Side-chain substitutions in a minibinder against a Legionellales ankyrin repeat protein

Target, an ankyrin repeat domain-containing protein from Legionellales (possibly a single domain): MTLFPKAQRLEILLGQNFSSKTIFHAIAKYPENINNILSLLPEEHWLESFSTQDDAGNTVFHYAAQYPDSFGRILALLSNEQCLEMLKITNNSSSSVLSRVTDDDKNIEMISKRLPLFKIPPKASDRPPLQ

Starting binder, 78 residues: SKEEKIERLTKLLEDILTGIVGAEDDEDLYDILEDNAYKIAVREFPNASDKEQKKIAKKVIKELKKRMKKKKKERERQ

Structure prediction before any mutation:
């Protein structure tokens, strides 16, 4: 059955490669491009895209933790409850999104303002490095 | 036709990438798009061998890279 162009666009945007990465894993380092791509993706698919884990178990947030502007932009699209769920996702090394964020004071400040009752673990510099 | 289906897929990817300014040389992104183009090629060319379907996906990405490089050069001339 031949897919229509709209369905093919959705398939491309949600599609995982052989390392289980979506385009969102690749563009986390480009904060301005995240909003452009999301405008092509229906909102009902946003949470699915942000929670998709690649072969290392990383979501887009694990990669975006190194890029505070990208992290903040994606986080701002989620409810408080959704943010908590995303921050707790662990990769195959048992590293949560939250544990990677604690290396950057800008990210910590954004989380503390957004989720004031959420306890932030110690900075990663006080913990073993990711393996 | 085969060529029409290849052009349609290439244009679809081009339209998506036109919204991603600054990623014209991002090989990780092209690797993801190639695998997705392959999945579409399996459906659009079901009678072709797996090897031919993979070649179609590679052809699509090669042409896409050419178009995006041209767009980058045109943008830089302004």
């Amino acid at each position: 059955m031949t897919l229509f162009p709209k369905a093919q666009r959705l398939e491309i945007l949600l599609g995982q490669n052989f390392s289980s990465k979506t385009i969102f894993h690749a563009i986390a380092k480009y904060p301005e491009n995240i909003n452009n791509i999301l405008s092509l993706l229906p909102e009902e698919h946003w949470l699915e895209s942000f929670s998709t884990q690649d072969d290392a178990g990383n979501t887009v947030f694990h990669y975006a933790a190194q890029y505070p502007d990208s992290f903040g932009r994606i986080l701002a699209l989620l409810s408080n409850e959704q943010c908590l769920e995303m921050l707790k996702i662990t990769n195959n090394s048992s590293s949560s999104v939250l544990s990677r964020v604690t290396d950057d004071d800008k990210n910590i400040e954004m989380i503390s303002k957004r989720l004031p009752l959420f306890k932030i673990p110690p900075k990663a510099s006080d913990r073993p490095p990711l393996q | 036709s085969k060529e029409e289906k290849i052009e349609r897929l290439t244009k679809l990817l081009e339209d998506i990438l036109t919204g991603i300014v600054g990623a014209e040389d991002d090989e990780d992104l092209y690797d993801i798009l190639e695998d997705n183009a392959y999945k579409i090629a399996v459906r659009e060319f079901p009678n072709a061998s797996d090897k031919e379907q993979k070649k179609i996906a590679k052809k699509v990405i090669k042409e896409l890279k050419k178009r995006m490089k041209k767009k980058k050069k045109e943008r830089e001339r302004q």

The site comprised target helix residues, including Glu11, Ile12, Ile23, Ala26, Asn33 and Ile37, and loop residues, including Gly15 to Phe18, Lys21 and Tyr30. The binder met it with its first two helices and their connecting loop. All structures and outcomes were computed, and none was confirmed by experiment. Each mutant was made from, and compared with, the best design so far, termed the reference.

R43K left predicted affinity essentially unchanged. In the binder's second helix, lysine kept arginine's salt bridge to target Glu11, so either positive side chain appeared adequate.

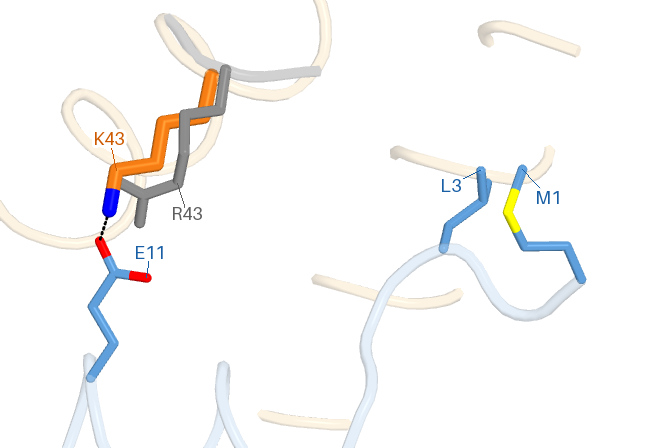
R43K near target Met1, Leu3 and Glu11, with the old side chain gray, the new one orange and target residues blue. Here and below, any dashes link polar atoms that lie close in one sampled model; the text goes by what most predictions agree on, which may be fewer bonds.

I32L with K39E decreased predicted affinity sharply. Both lay in the second helix. Binder Leu32 retained isoleucine's contacts with target Asn17, Lys21, Thr22 and Ile23, whereas Glu39 lost lysine's hydrogen bond to the target Gln16 backbone. Glutamate cannot donate that bond, a plausible cause, although leucine's different shape may also have mattered.

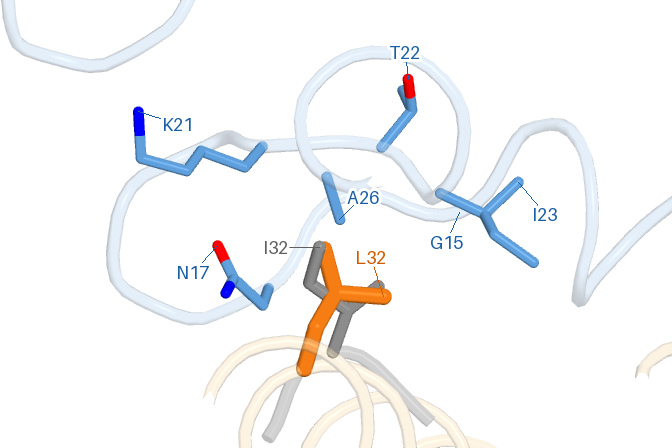
I32L among target Asn17, Lys21, Thr22 and Ile23.

N36Q with R43N scored level with the reference. Binder Gln36 kept asparagine's contact with target Gly15 and added a hydrogen bond to its backbone, while Asn43 gave up the salt bridge to target Glu11. Either the bridge mattered little or the new bond offset its loss.

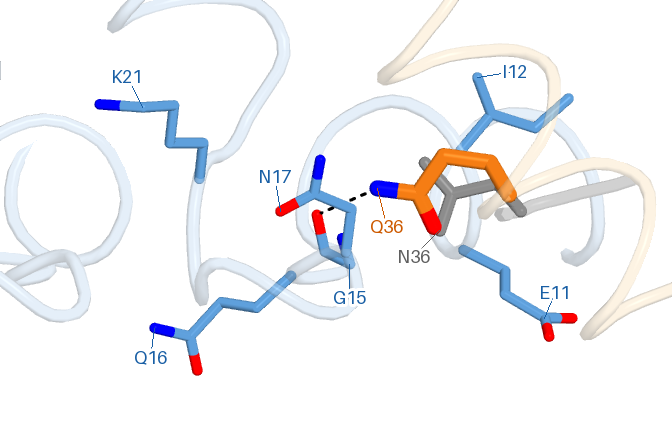
N36Q near target Gly15, Gln16 and Asn17.

With Y38P and R43M, the modelled interface deteriorated. Binder Pro38 lost tyrosine's packing against target Phe18, and binder Asp35 lost its hydrogen bond to that residue's backbone. Met43 lay against target Gln8 instead of pairing with Glu11. Proline disrupts helices and was the likelier cause, but was not tested alone.

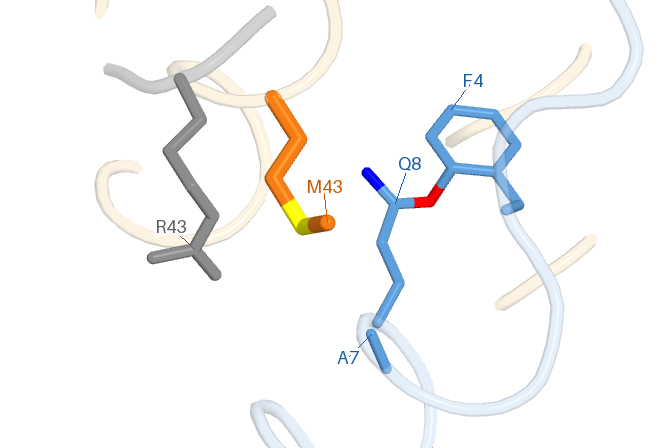
R43M near target Phe4, Ala7 and Gln8, with the old binder overlaid on the new pose.

I16R scored far below the reference. Ile16, in the binder's first helix, had rested against target Arg9 and Ile12, and the mutant could not be placed reliably. A long cation was probably ill suited to a hydrophobic contact beside another arginine.

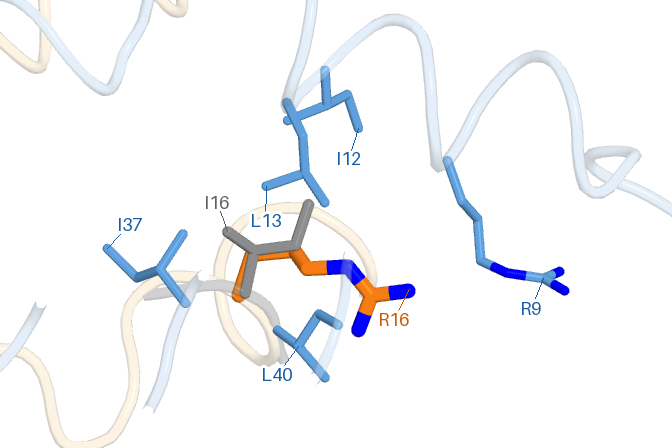
I16R near target Arg9, Ile12 and Leu13.

I16K with D35Y produced a large decrease in predicted affinity. Binder Lys16 touched target Leu40 in place of Arg9 and Ile12. Tyr35 lay against target Gln16 to Phe18 without aspartate's backbone hydrogen bond, and binder Tyr38 lost contact with target Phe18. Charge at position 16 may again have been harmful, though the two effects were not separated.

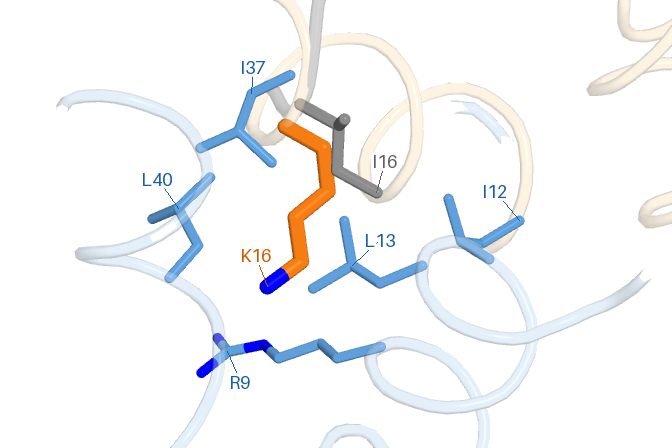
I16K near target Arg9, Ile12 and Leu40.

V21L with K71L improved the modelled interface, and this mutant became the reference. Binder loop residue 21 kept its backbone hydrogen bond to target Asn33, and residue 71, in the third helix, had no stable target contact before or after. Binder Asp31 gained a hydrogen bond to target Asn17, but neither substitution's own contacts explained the improvement.

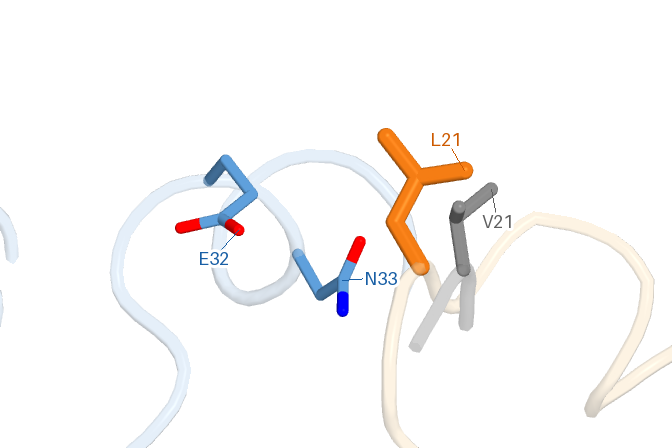
V21L beside target Glu32 and Asn33.

D28E with D31N increased predicted affinity, and both were carried forward. Early in the binder's second helix, Asp28 had only grazed target Lys29. The longer glutamate lay against target Lys21 and Ala26 and formed a salt bridge with Lys21, while Asn31 preserved the hydrogen bond to target Asn17. The gain came despite binder Asp26 losing its salt bridge to target Lys29.

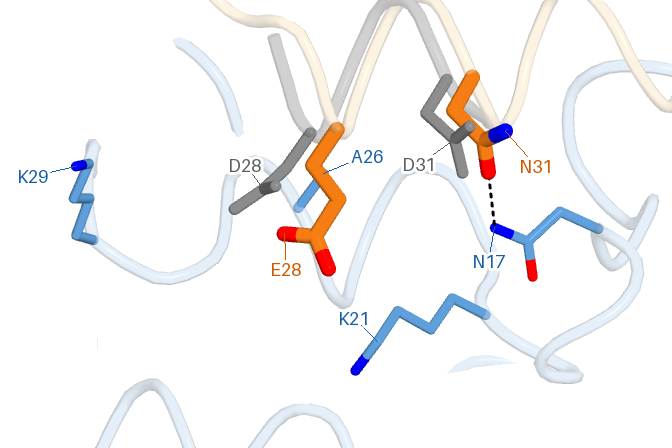
D28E and D31N with target Asn17, Lys21, Ala26 and Lys29.

I32H scored below the reference. Histidine retained much of isoleucine's packing and added hydrogen bonds to target Asn17 and the Lys21 and Ile23 backbone. However, binder Glu28 lost its salt bridge and Leu29 its contact with target Ala26. The polar ring apparently disturbed its neighbours at a cost that its new bonds did not repay.

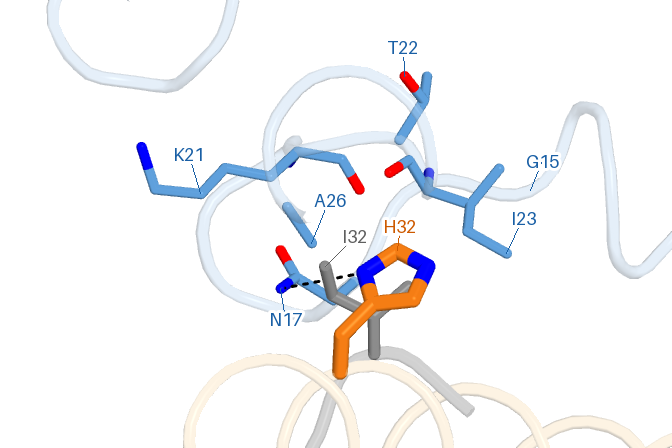
I32H among target Asn17, Lys21, Thr22, Ile23 and Ala26.

L21S had no appreciable effect on predicted affinity, and leucine was retained. Nearby loop contacts shifted, but the hydrogen bond to target Asn33 persisted. It came from the binder's backbone, which probably explained the tolerance of different side chains.

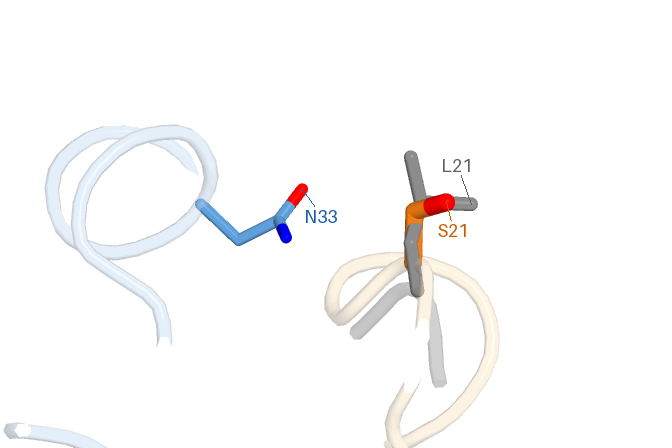
L21S beside target Asn33.

With I32E, the modelled interface deteriorated severely. Isoleucine had fitted among target Asn17, Lys21, Thr22 and Ile23, whereas the mutant yielded no dependable arrangement of the complex. Burying a carboxylate there was probably costly, despite the nearby lysine.

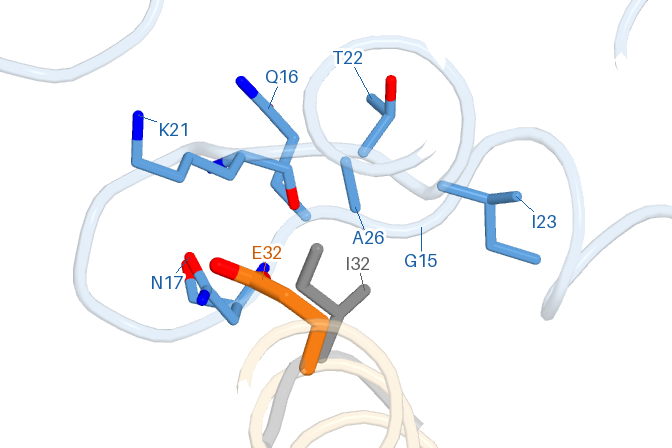
I32E near target Asn17, Lys21, Thr22 and Ile23, with the mutant overlaid on the earlier design's pose.

The reversion E28D decreased predicted affinity. Binder Asp28 lost the contacts with target Lys21 and Ala26, and Asn31 lost its hydrogen bond to target Asn17. Since charge was conserved, this isolated the value of glutamate's extra methylene, which presumably supplied the reach to the lysine.

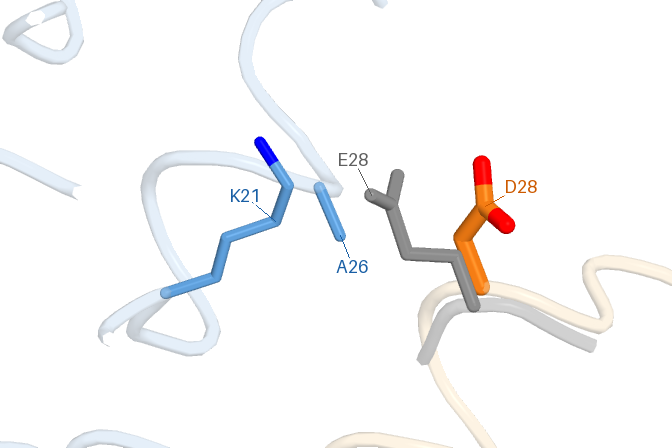
E28D near target Lys21 and Ala26.

I32E with R43E scored far below the reference. Binder Glu32 made only marginal contacts where isoleucine had packed, and Glu28 lost its salt bridge. Glu43 replaced the attraction to target Glu11 with a like charge. Repulsion may have contributed, but I32E alone had already caused a large decrease.

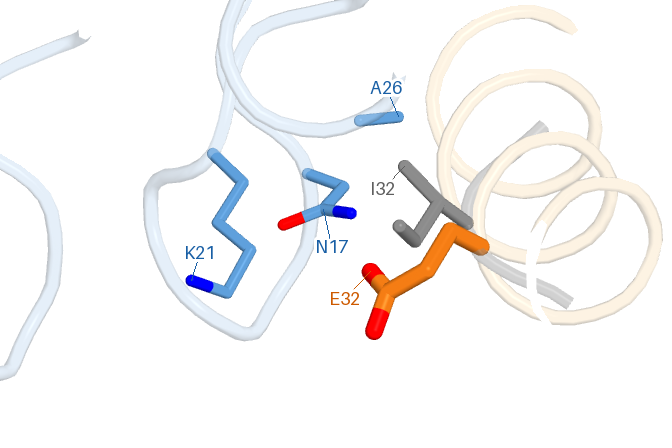
I32E near target Asn17, Lys21 and Ala26, with the old binder overlaid on the new pose.

I20L increased predicted affinity and gave the new reference. In the binder's loop, leucine packed against target Asn33 and Ile37 as isoleucine had, and neighbouring Leu21 gained contact with target Tyr30. Moving the branch away from the backbone may have let the loop settle more closely.

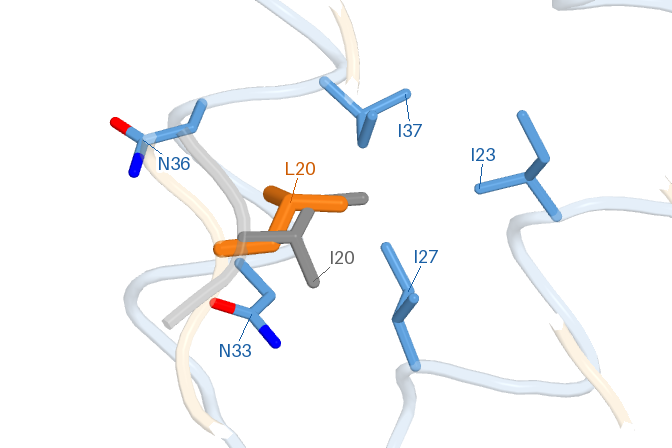
I20L among target Ile23, Ile27, Asn33 and Ile37.

L29V caused the modelled interface to deteriorate. Leu29, in the binder's second helix, had packed against target Ile23 and Ala26, which valine scarcely reached. Binder Leu21 also lost contact with target Tyr30. Valine was probably too short for this hydrophobic patch, and new polar contacts from binder Asp26 did not compensate.

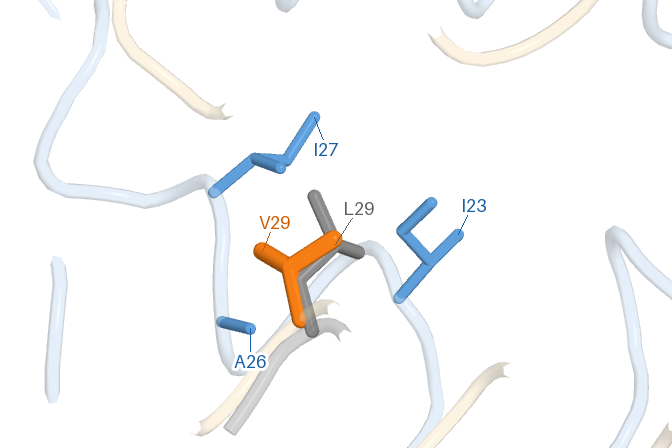
L29V near target Ile23, Ala26 and Ile27.

For E28K with N36D, predicted affinity decreased steeply. Binder Lys28 lost the salt bridge to target Lys21, and Asp36 lost asparagine's packing against target Gly15. Binder Asn31 and Ile32 also lost contact with target Asn17 and Ile23, respectively. The charge reversal at position 28 was a plausible cause, although the new charge at 36 may have contributed.

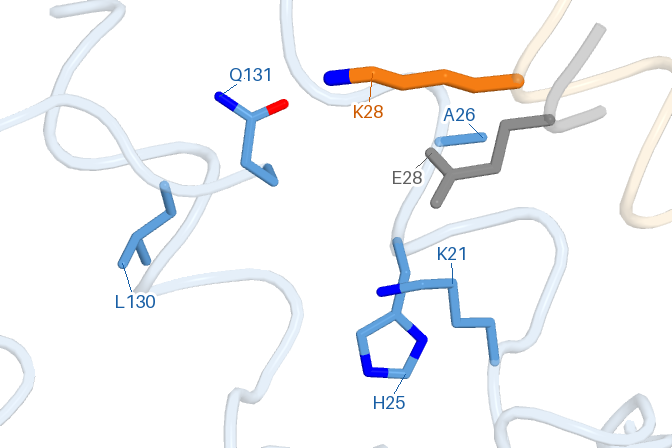
E28K near target Lys21, Ala26 and Gln131.

The best design carried I20L, V21L, D28E, D31N and K71L. It scored far above the starting binder, and its interface was predicted with confidence.

Final binder: SKEEKIERLTKLLEDILTGLLGAEDDEELYNILEDNAYKIAVREFPNASDKEQKKIAKKVIKELKKRMKKLKKERERQ

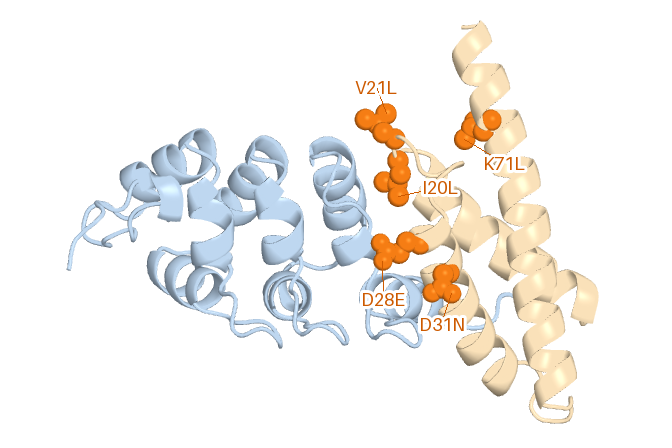
The final complex, with the target pale blue, the binder pale orange and side chains that differ from the start as orange spheres.

Overall, the predictions favored a binder with well-fitted aliphatic side chains: Ile16 against target Ile12 and Leu13, Leu20 against Asn33 and Ile37, Leu29 against Ile23 and Ala26, and Ile32 against Asn17 and Lys21 to Ile23. They also favored glutamate at binder position 28, long enough to pair with target Lys21. Binder Asp35, Tyr38 and Lys39 engaged the target's Gln16 to Phe18 loop and seemed worth keeping, although each was changed only alongside another substitution. Binder position 21 tolerated serine, and position 43 tolerated lysine or, with Gln36, asparagine. The changes to avoid were positive charge at binder position 16, histidine or glutamate at 32, shorter side chains at 28 or 29 and, less certainly, lysine at 28, proline at 38 and acidic residues at 36, 39 or 43.